Interviewer: The target is the molybdopterin synthase sulfur carrier subunit from Caldilineaceae. Its site mixes exposed aromatic rings, charged side chains and a glycine-rich tail that offers little but backbone. How does one minibinder satisfy all three?

Target: MEVRVRLFATLRQQAGWSQQPLTLPDGATLRDALAEIDRQYPALSIGTRTFYAAVNQEYAKGEQLLRDGDEVAIFPPVSGGGIDERMTRWQDDGTAG

Starting binder: DLIFLKQALRAAKSSPRLLNELRSFAKTGRPPKDPITVADPKSGDRLEFFMHRVEGRPAVLIDNLETNPLMEYKVDEFLRMVERFNQ

The two are predicted to dock like this:
Amino acid sequence: MEVRVRLFATLRQQAGWSQQPLTLPDGATLRDALAEIDRQYPALSIGTRTFYAAVNQEYAKGEQLLRDGDEVAIFPPVSGGGIDERMTRWQDDGTAG
Amino acid sequence: DLIFLKQALRAAKSSPRLLNELRSFAKTGRPPKDPITVADPKSGDRLEFFMHRVEGRPAVLIDNLETNPLMEYKVDEFLRMVERFNQ
């Protein structure tokens, strides 16, 4: 099967591209896709760095099954912004202290 | 980064298309398939707005294509900041 890989920020800069197709065995997971990207583009250091990924514009974990034509977006941890699961949990608890 | 946030707010205020897509995404949960690129009118830096869901909630990932920092906001929160932004 074939998926589309999309890179952001420093990953895009380091790879020199923003989108590329990726061929995977049928039944591959997001984890399998990340491993193949690490193999093909070792300079990105996928296997040793923290990333987040979305499949078809939904945040996804490594066990997510992939299908032909899926988009896999990969991006580094954000350097700024308001989405932080601990901050969200704190706000939901109110004055949790 | 306040400088980067202000760039994003100026870009969004200058682009009715981007604002319409953000509002539509907030209401329907359906993001546009491609990122939307808008220049900050003050700096000229091109910013890429990628809309996606985080645990079902609409979010926007903002990538400065010239300097490569990355921010992410809930779409409703970003829209409120745009509404209140005066310069």
């Amino acid at each position: 099967m074939e998926v589309r890989v999309r890179l952001f920020a420093t990953l895009r800069q380091q790879a020199g591209w923003s989108q590329q197709p990726l061929t995977l065995p049928d039944g591959a997971t997001l984890r399998d896709a990340l491993a193949e990207i690490d193999r093909q583009y070792p300079a990105l250091s996928i296997g040793t760095r923290t990333f987040y990924a979305a499949v078809n514009q939904e945040y996804a974990k490594g066990e997510q099954l992939l299908r032909d034509g899926d988009e896999v977006a990969i991006f580094p941890p954000v350097s700024g912004g308001g989405i932080d699961e601990r901050m969200t949990r704190w706000q939901d608890d109110g004055t949790a202290g | 980064d306040l400088i980067f946030l202000k760039q994003a707010l100026r870009a969004a205020k200058s682009s009715p298309r981007l604002l319409n897509e953000l509002r539509s995404f907030a209401k329907t949960g359906r993001p546009p398939k491609d990122p939307i690129t808008v220049a900050d009118p003050k700096s000229g830096d091109r910013l890429e707005f990628f809309m996606h869901r985080v645990e079902g909630r609409p979010a926007v990932l903002i990538d400065n294509l010239e300097t490569n920092p990355l921010m992410e906001y809930k779409v409703d929160e970003f829209l409120r900041m745009v509404e209140r932004f005066n310069q």

Designer: It starts by pairing its second strand with the target's Gln57 to Tyr59 loop and its fourth with the tail around Ser79. Between them, its side chains cover the target's Phe8 and Phe75. Every structure and outcome here comes from computer prediction, and none from experiment.

Interviewer: What does K33R/F50K/P69N do?

Designer: Computed binding goes down. On the binder's second strand, Phe50 lies against the target's Arg6, Phe8, Gln57 and Ala73, whereas lysine reaches only Phe8. The other substitutions sit at the fringe, so the lost ring is the likeliest cause. The starting binder remains the working design.

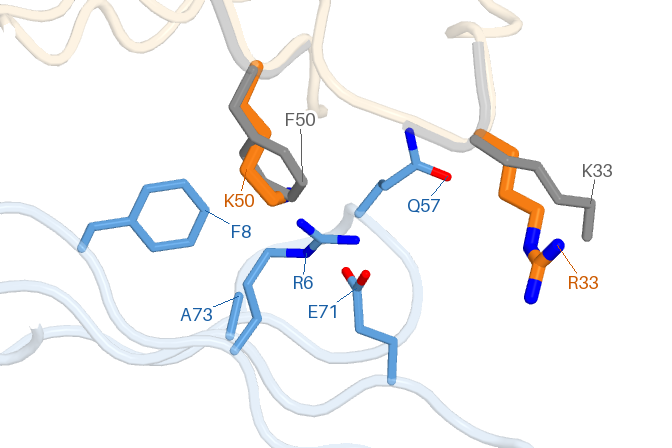
F50K and K33R near the target's Arg6, Phe8, Gln57 and Ala73, with old side chains gray, new ones orange and target residues blue. Each close-up shows one of several predicted models, with close polar atoms joined by dashes; the text counts only contacts that most of the models share.

Interviewer: And P35E/R53Q?

Designer: That mutant takes computed binding sharply down. The binder's Gln53 keeps the backbone pairing, but loses arginine's packing and salt bridge with the target's Glu58. In a nearby binder loop, Glu35 gains a salt bridge to the target's Arg6, which apparently cannot compensate.

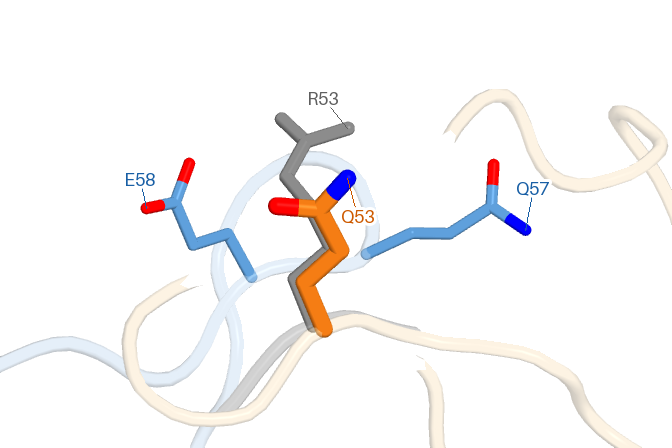
R53Q beside the target's Gln57 and Glu58.

Interviewer: How about L65E/M71R/Y73V?

Designer: Down goes computed binding, by a large margin. The binder's Tyr73 rests on the target's Gly81 and Gly82, while valine makes no lasting contact. Arg71 shifts from the target's Gly80 to Ser79, and the binder's Glu72 and Lys74 let go of the tail. Glycine leaves the backbone exposed for a flat ring to lie on, so losing the ring may contribute.

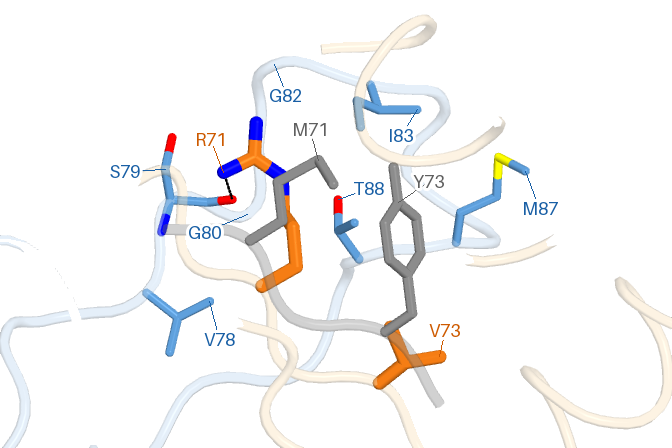
M71R and Y73V along the target's tail, including Ser79, Gly80, Gly82 and Ile83.

Interviewer: What happens with H52F/E55Y?

Designer: Computed binding goes up, and this becomes the working design. On the binder's second strand, Phe52 keeps histidine's contacts with the target's Gln57 and Phe75, though not Tyr59. In the following loop, Glu55 only grazes the target's Glu58, whereas tyrosine packs against Tyr59 and Glu85. A less polar ring beside Phe75 and one less acid near Glu58 both make sense, but their effects cannot be separated.

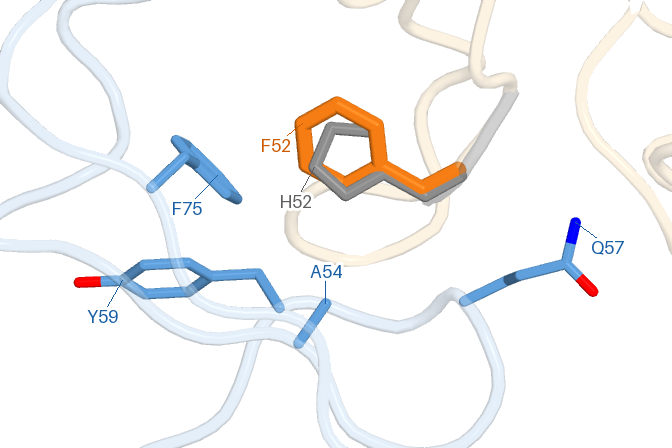
H52F among the target's Ala54, Gln57, Tyr59 and Phe75.

Interviewer: From there, D1S/D34Q/E72Q?

Designer: Computed binding rises, so these substitutions join the working design. The binder's Gln34 replaces a salt bridge to the target's Arg6 with a hydrogen bond. Gln72 gives up a salt bridge to the target's Arg86 and backbone bonds to Gly80 and Gly82, and instead bonds to the backbone of Ile83. Ser1 stays out of contact.

Meanwhile, the binder's Tyr55 gains packing on the target's Arg86, and Leu70 gains a backbone bond to Gly80. Perhaps the tail settles better, but the contacts don't clearly explain the gain.

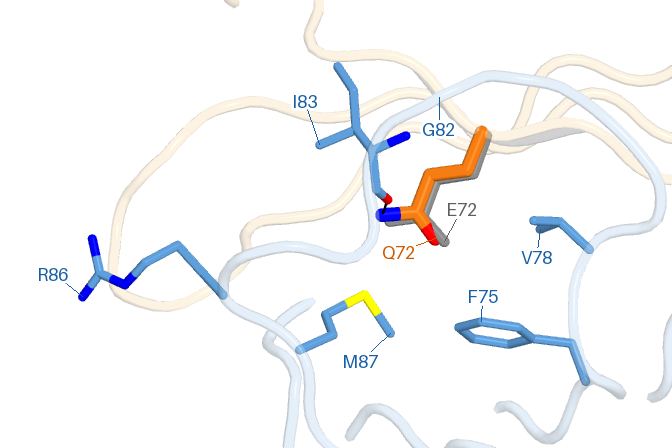
E72Q near the target's Gly82, Ile83, Arg86 and Met87.

Interviewer: What about R53M/D63I?

Designer: It sends computed binding down. The binder's Met53 still packs on the target's Glu58, but has no charge to pair with it. On the third strand, Ile63 loses aspartate's salt bridge to the target's Arg12 and its hydrogen bond to the Ala9 backbone. The binder's Glu48 picks up Arg12, yet nonpolar contact seems a poor substitute at one or both sites.

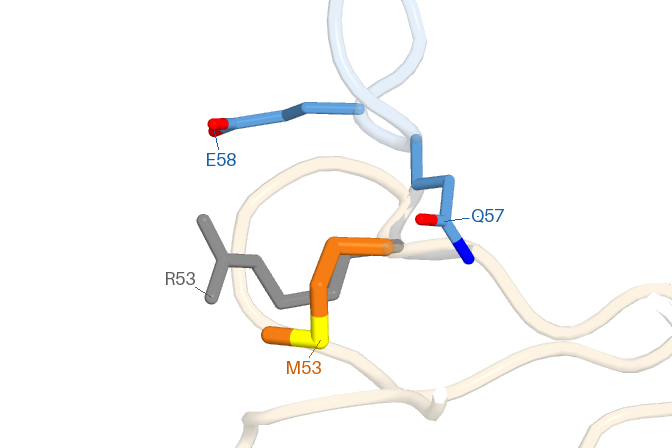
R53M next to the target's Gln57 and Glu58.

Interviewer: And L61F/Q72K?

Designer: Computed binding falls steeply. On the binder's third strand, Leu61 spans the target's Phe8 and Phe75. Phenylalanine leaves Phe8 for Tyr59, and the binder's Phe52 moves onto Phe8. Lys72 also trades the target's Ile83 for the backbone of Met87 and Thr88. Either the repacked core or the altered grip on the tail could be responsible.

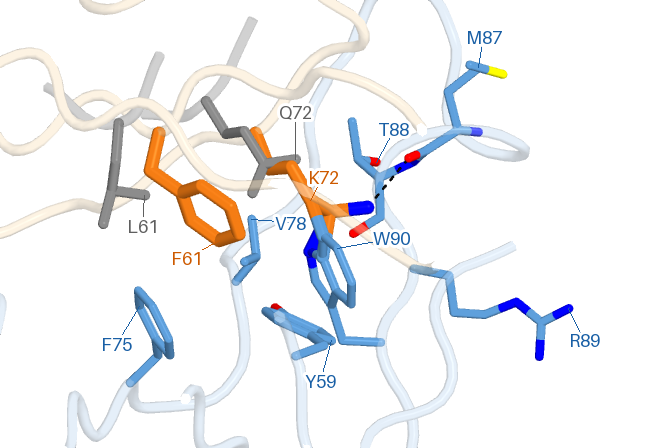
L61F and Q72K with the target's Tyr59, Phe75, Val78, Met87 and Thr88.

Interviewer: How does F50M/L61H/N68V fare?

Designer: There is a large drop in computed binding. The binder's His61 also leaves the target's Phe8 for Tyr59, this time forming a hydrogen bond. Met50 misses the target's Ala73, and Val68, in a loop, exchanges a hydrogen bond to the target's Gln13 for wider packing. Different rings at binder position 61 bring a similar rearrangement, which suggests leucine's shape matters.

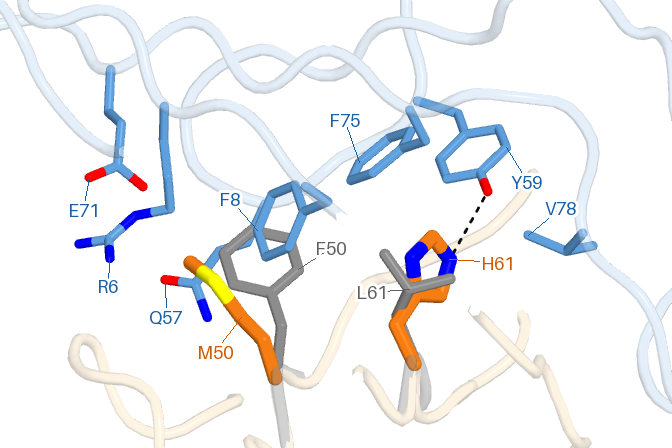
F50M and L61H near the target's Arg6, Phe8, Gln57, Tyr59 and Phe75.

Interviewer: What does P32Y/L65Q change?

Designer: Computed binding holds level, so the working design stays as it is. Binder residue 32 bonds to the target's Gln57 through its backbone, which tyrosine does as well as proline. Residue 65 only brushes the target's Arg12 either way. The binder's Gln34 loses its bond to the target's Arg6 without evident cost.

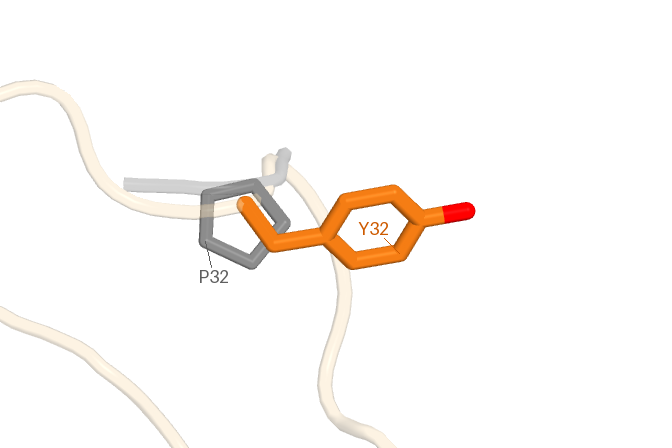
P32Y, with no target residue near enough to be drawn.

Interviewer: And P35I/F50Y/R80K?

Designer: They leave computed binding about where it is, and none is kept. The binder's Tyr50 loses the target's Arg6 but holds Phe8, Gln57 and Ala73, while Ile35 touches both Arg6 and Phe8. Binder residue 80 is on a helix outside the interface. Set beside lysine and methionine, tyrosine suggests that position 50 prefers an aromatic ring.

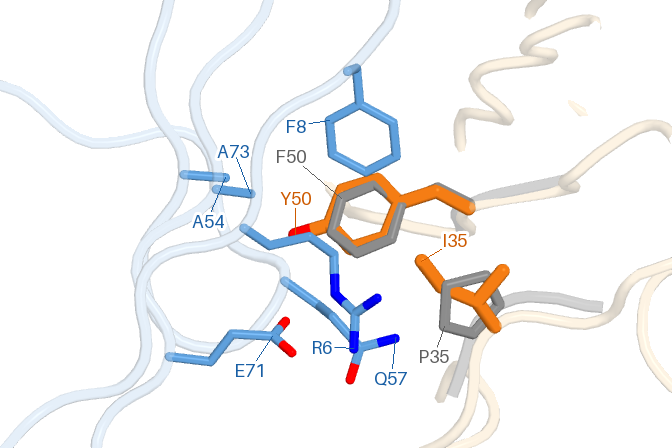
F50Y and P35I by the target's Arg6, Phe8, Gln57 and Ala73.

Interviewer: What about V54Y/D63I/Y73S?

Designer: Computed binding declines. The binder shifts on the target, and its Tyr54 keeps Tyr59 but swaps Met87 for Trp90 and Gln91, farther along the tail. Ile63 again forfeits the polar bonds to the target's Ala9 and Arg12, and Ser73 touches Ile83 instead of Gly81. With the whole arrangement moving, the loss is hard to assign.

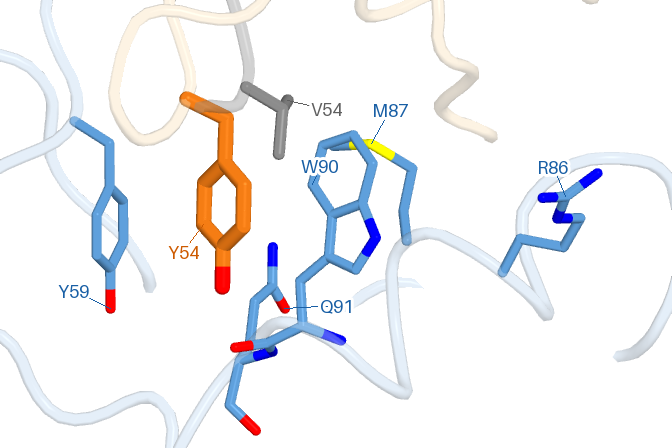
V54Y with the target's Tyr59, Met87, Trp90 and Gln91.

Interviewer: How about K33R/L65H/Y73F?

Designer: Computed binding is essentially unchanged. The binder's Phe73 lies on the target's Gly81 just as tyrosine does, so the hydroxyl looks dispensable. His65 now packs on the target's Arg12, with no apparent benefit, and Arg33 stays peripheral. The working design carries on without them.

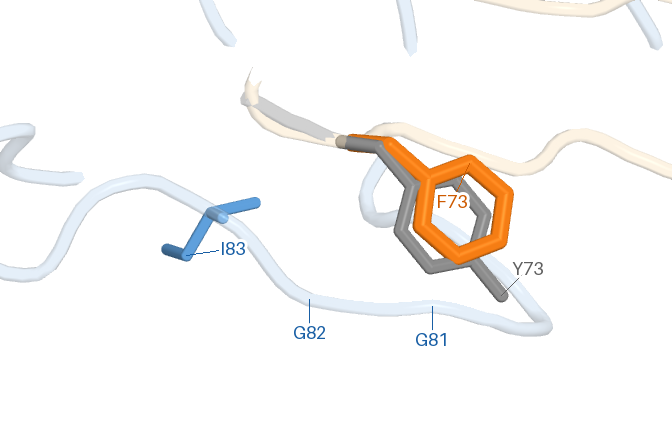
Y73F beside the target's Gly81, Gly82 and Ile83.

Interviewer: And K33R/G56A/Y73F?

Designer: No real change in computed binding, so these are left behind too. The binder's Phe73 again covers the target's Gly81. Ala56 loses the loop's backbone bond to the target's Glu58, while Gln72 gains one to Gly80. Either the lost bond matters little or the new one offsets it.

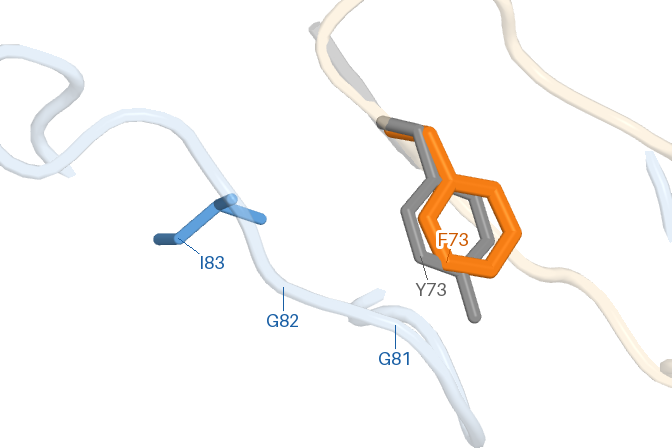
Y73F against the target's Gly81 to Ile83 stretch.

Interviewer: What does E48R/R53S/R57S do?

Designer: Computed binding goes down. The binder's Ser53 keeps the backbone pairing but loses the target's Glu58, and Arg48 brings positive charge close to the target's Arg6 and Arg12. Ser57 turns a like-charge encounter with the target's Arg86 into a hydrogen bond, but any benefit is outweighed. Every mutant lacking Arg53 loses ground, which points to its salt bridge, although other substitutions always accompany it.

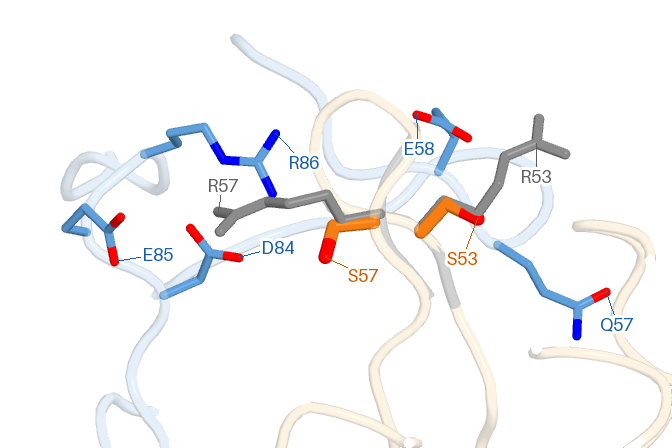
R53S and R57S near the target's Gln57, Glu58 and Arg86.

Interviewer: And L61F/L65A?

Designer: Computed binding drops a long way. The binder's Phe61 again abandons the target's Phe8, now touching Tyr59, Phe75 and Val78. The binder shifts, and its Phe50 loses the target's Arg6, Gln57 and Ala73. Ala65 adds a backbone bond to the target's Gln13. Since position 65 accepts glutamine and histidine, the ring at 61 is the stronger suspect.

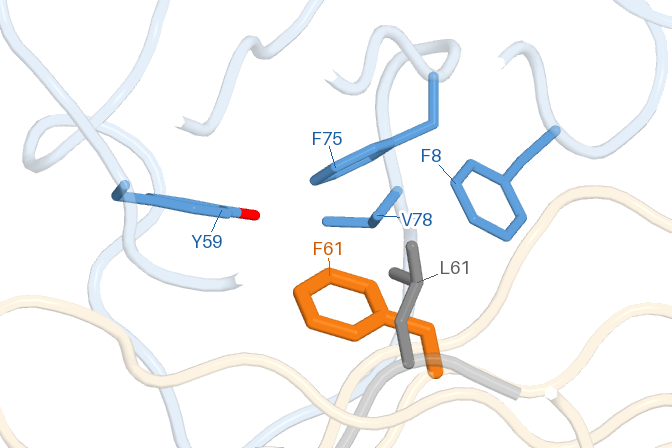
L61F among the target's Phe8, Tyr59, Phe75 and Val78.

Interviewer: What about K33Y/M71L?

Designer: Computed binding stays about the same, and neither is adopted. The binder's Leu71 rests on the target's Gly80 as methionine does, and Tyr33 only skims the target's Gln57. Similar contacts fit the similar outcome.

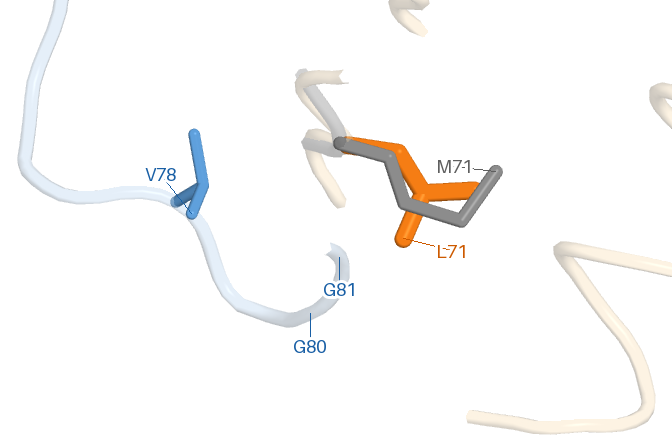
M71L near the target's Val78, Gly80 and Gly81.

Interviewer: Which design comes out best overall?

Designer: The one carrying D1S/D34Q/H52F/E55Y/E72Q. Its computed binding is far above the starting binder's, and its interface is predicted with confidence.

Final binder: SLIFLKQALRAAKSSPRLLNELRSFAKTGRPPKQPITVADPKSGDRLEFFMFRVYGRPAVLIDNLETNPLMQYKVDEFLRMVERFNQ

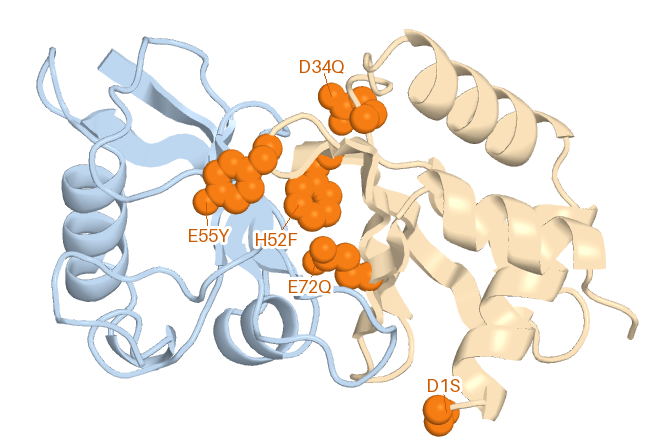
The final complex, with the target pale blue, the binder pale orange and side chains that differ from the start as orange spheres.

Interviewer: So what does this target want from a binder?

Designer: The predictions favor a closely fitted nonpolar center over the target's Phe8 and Phe75, with an aromatic ring at binder position 50, phenylalanine at 52 and leucine at 61. Around it, they favor the binder's Arg53 facing the target's Glu58, and Asp63 facing Arg12 and the Ala9 backbone.

Toward the tail, the favored binder has Tyr55, Gln72 and a ring at 73, with Leu70, never varied here, providing packing and backbone bonds. Binder positions 32 and 33 look tolerant. The predictions argue against a ring at 61, a small side chain at 73, removing the charge at 53 or 63, and probably adding positive charge beside the target's Arg6 and Arg12. Most of these preferences are inferred from substitutions made together.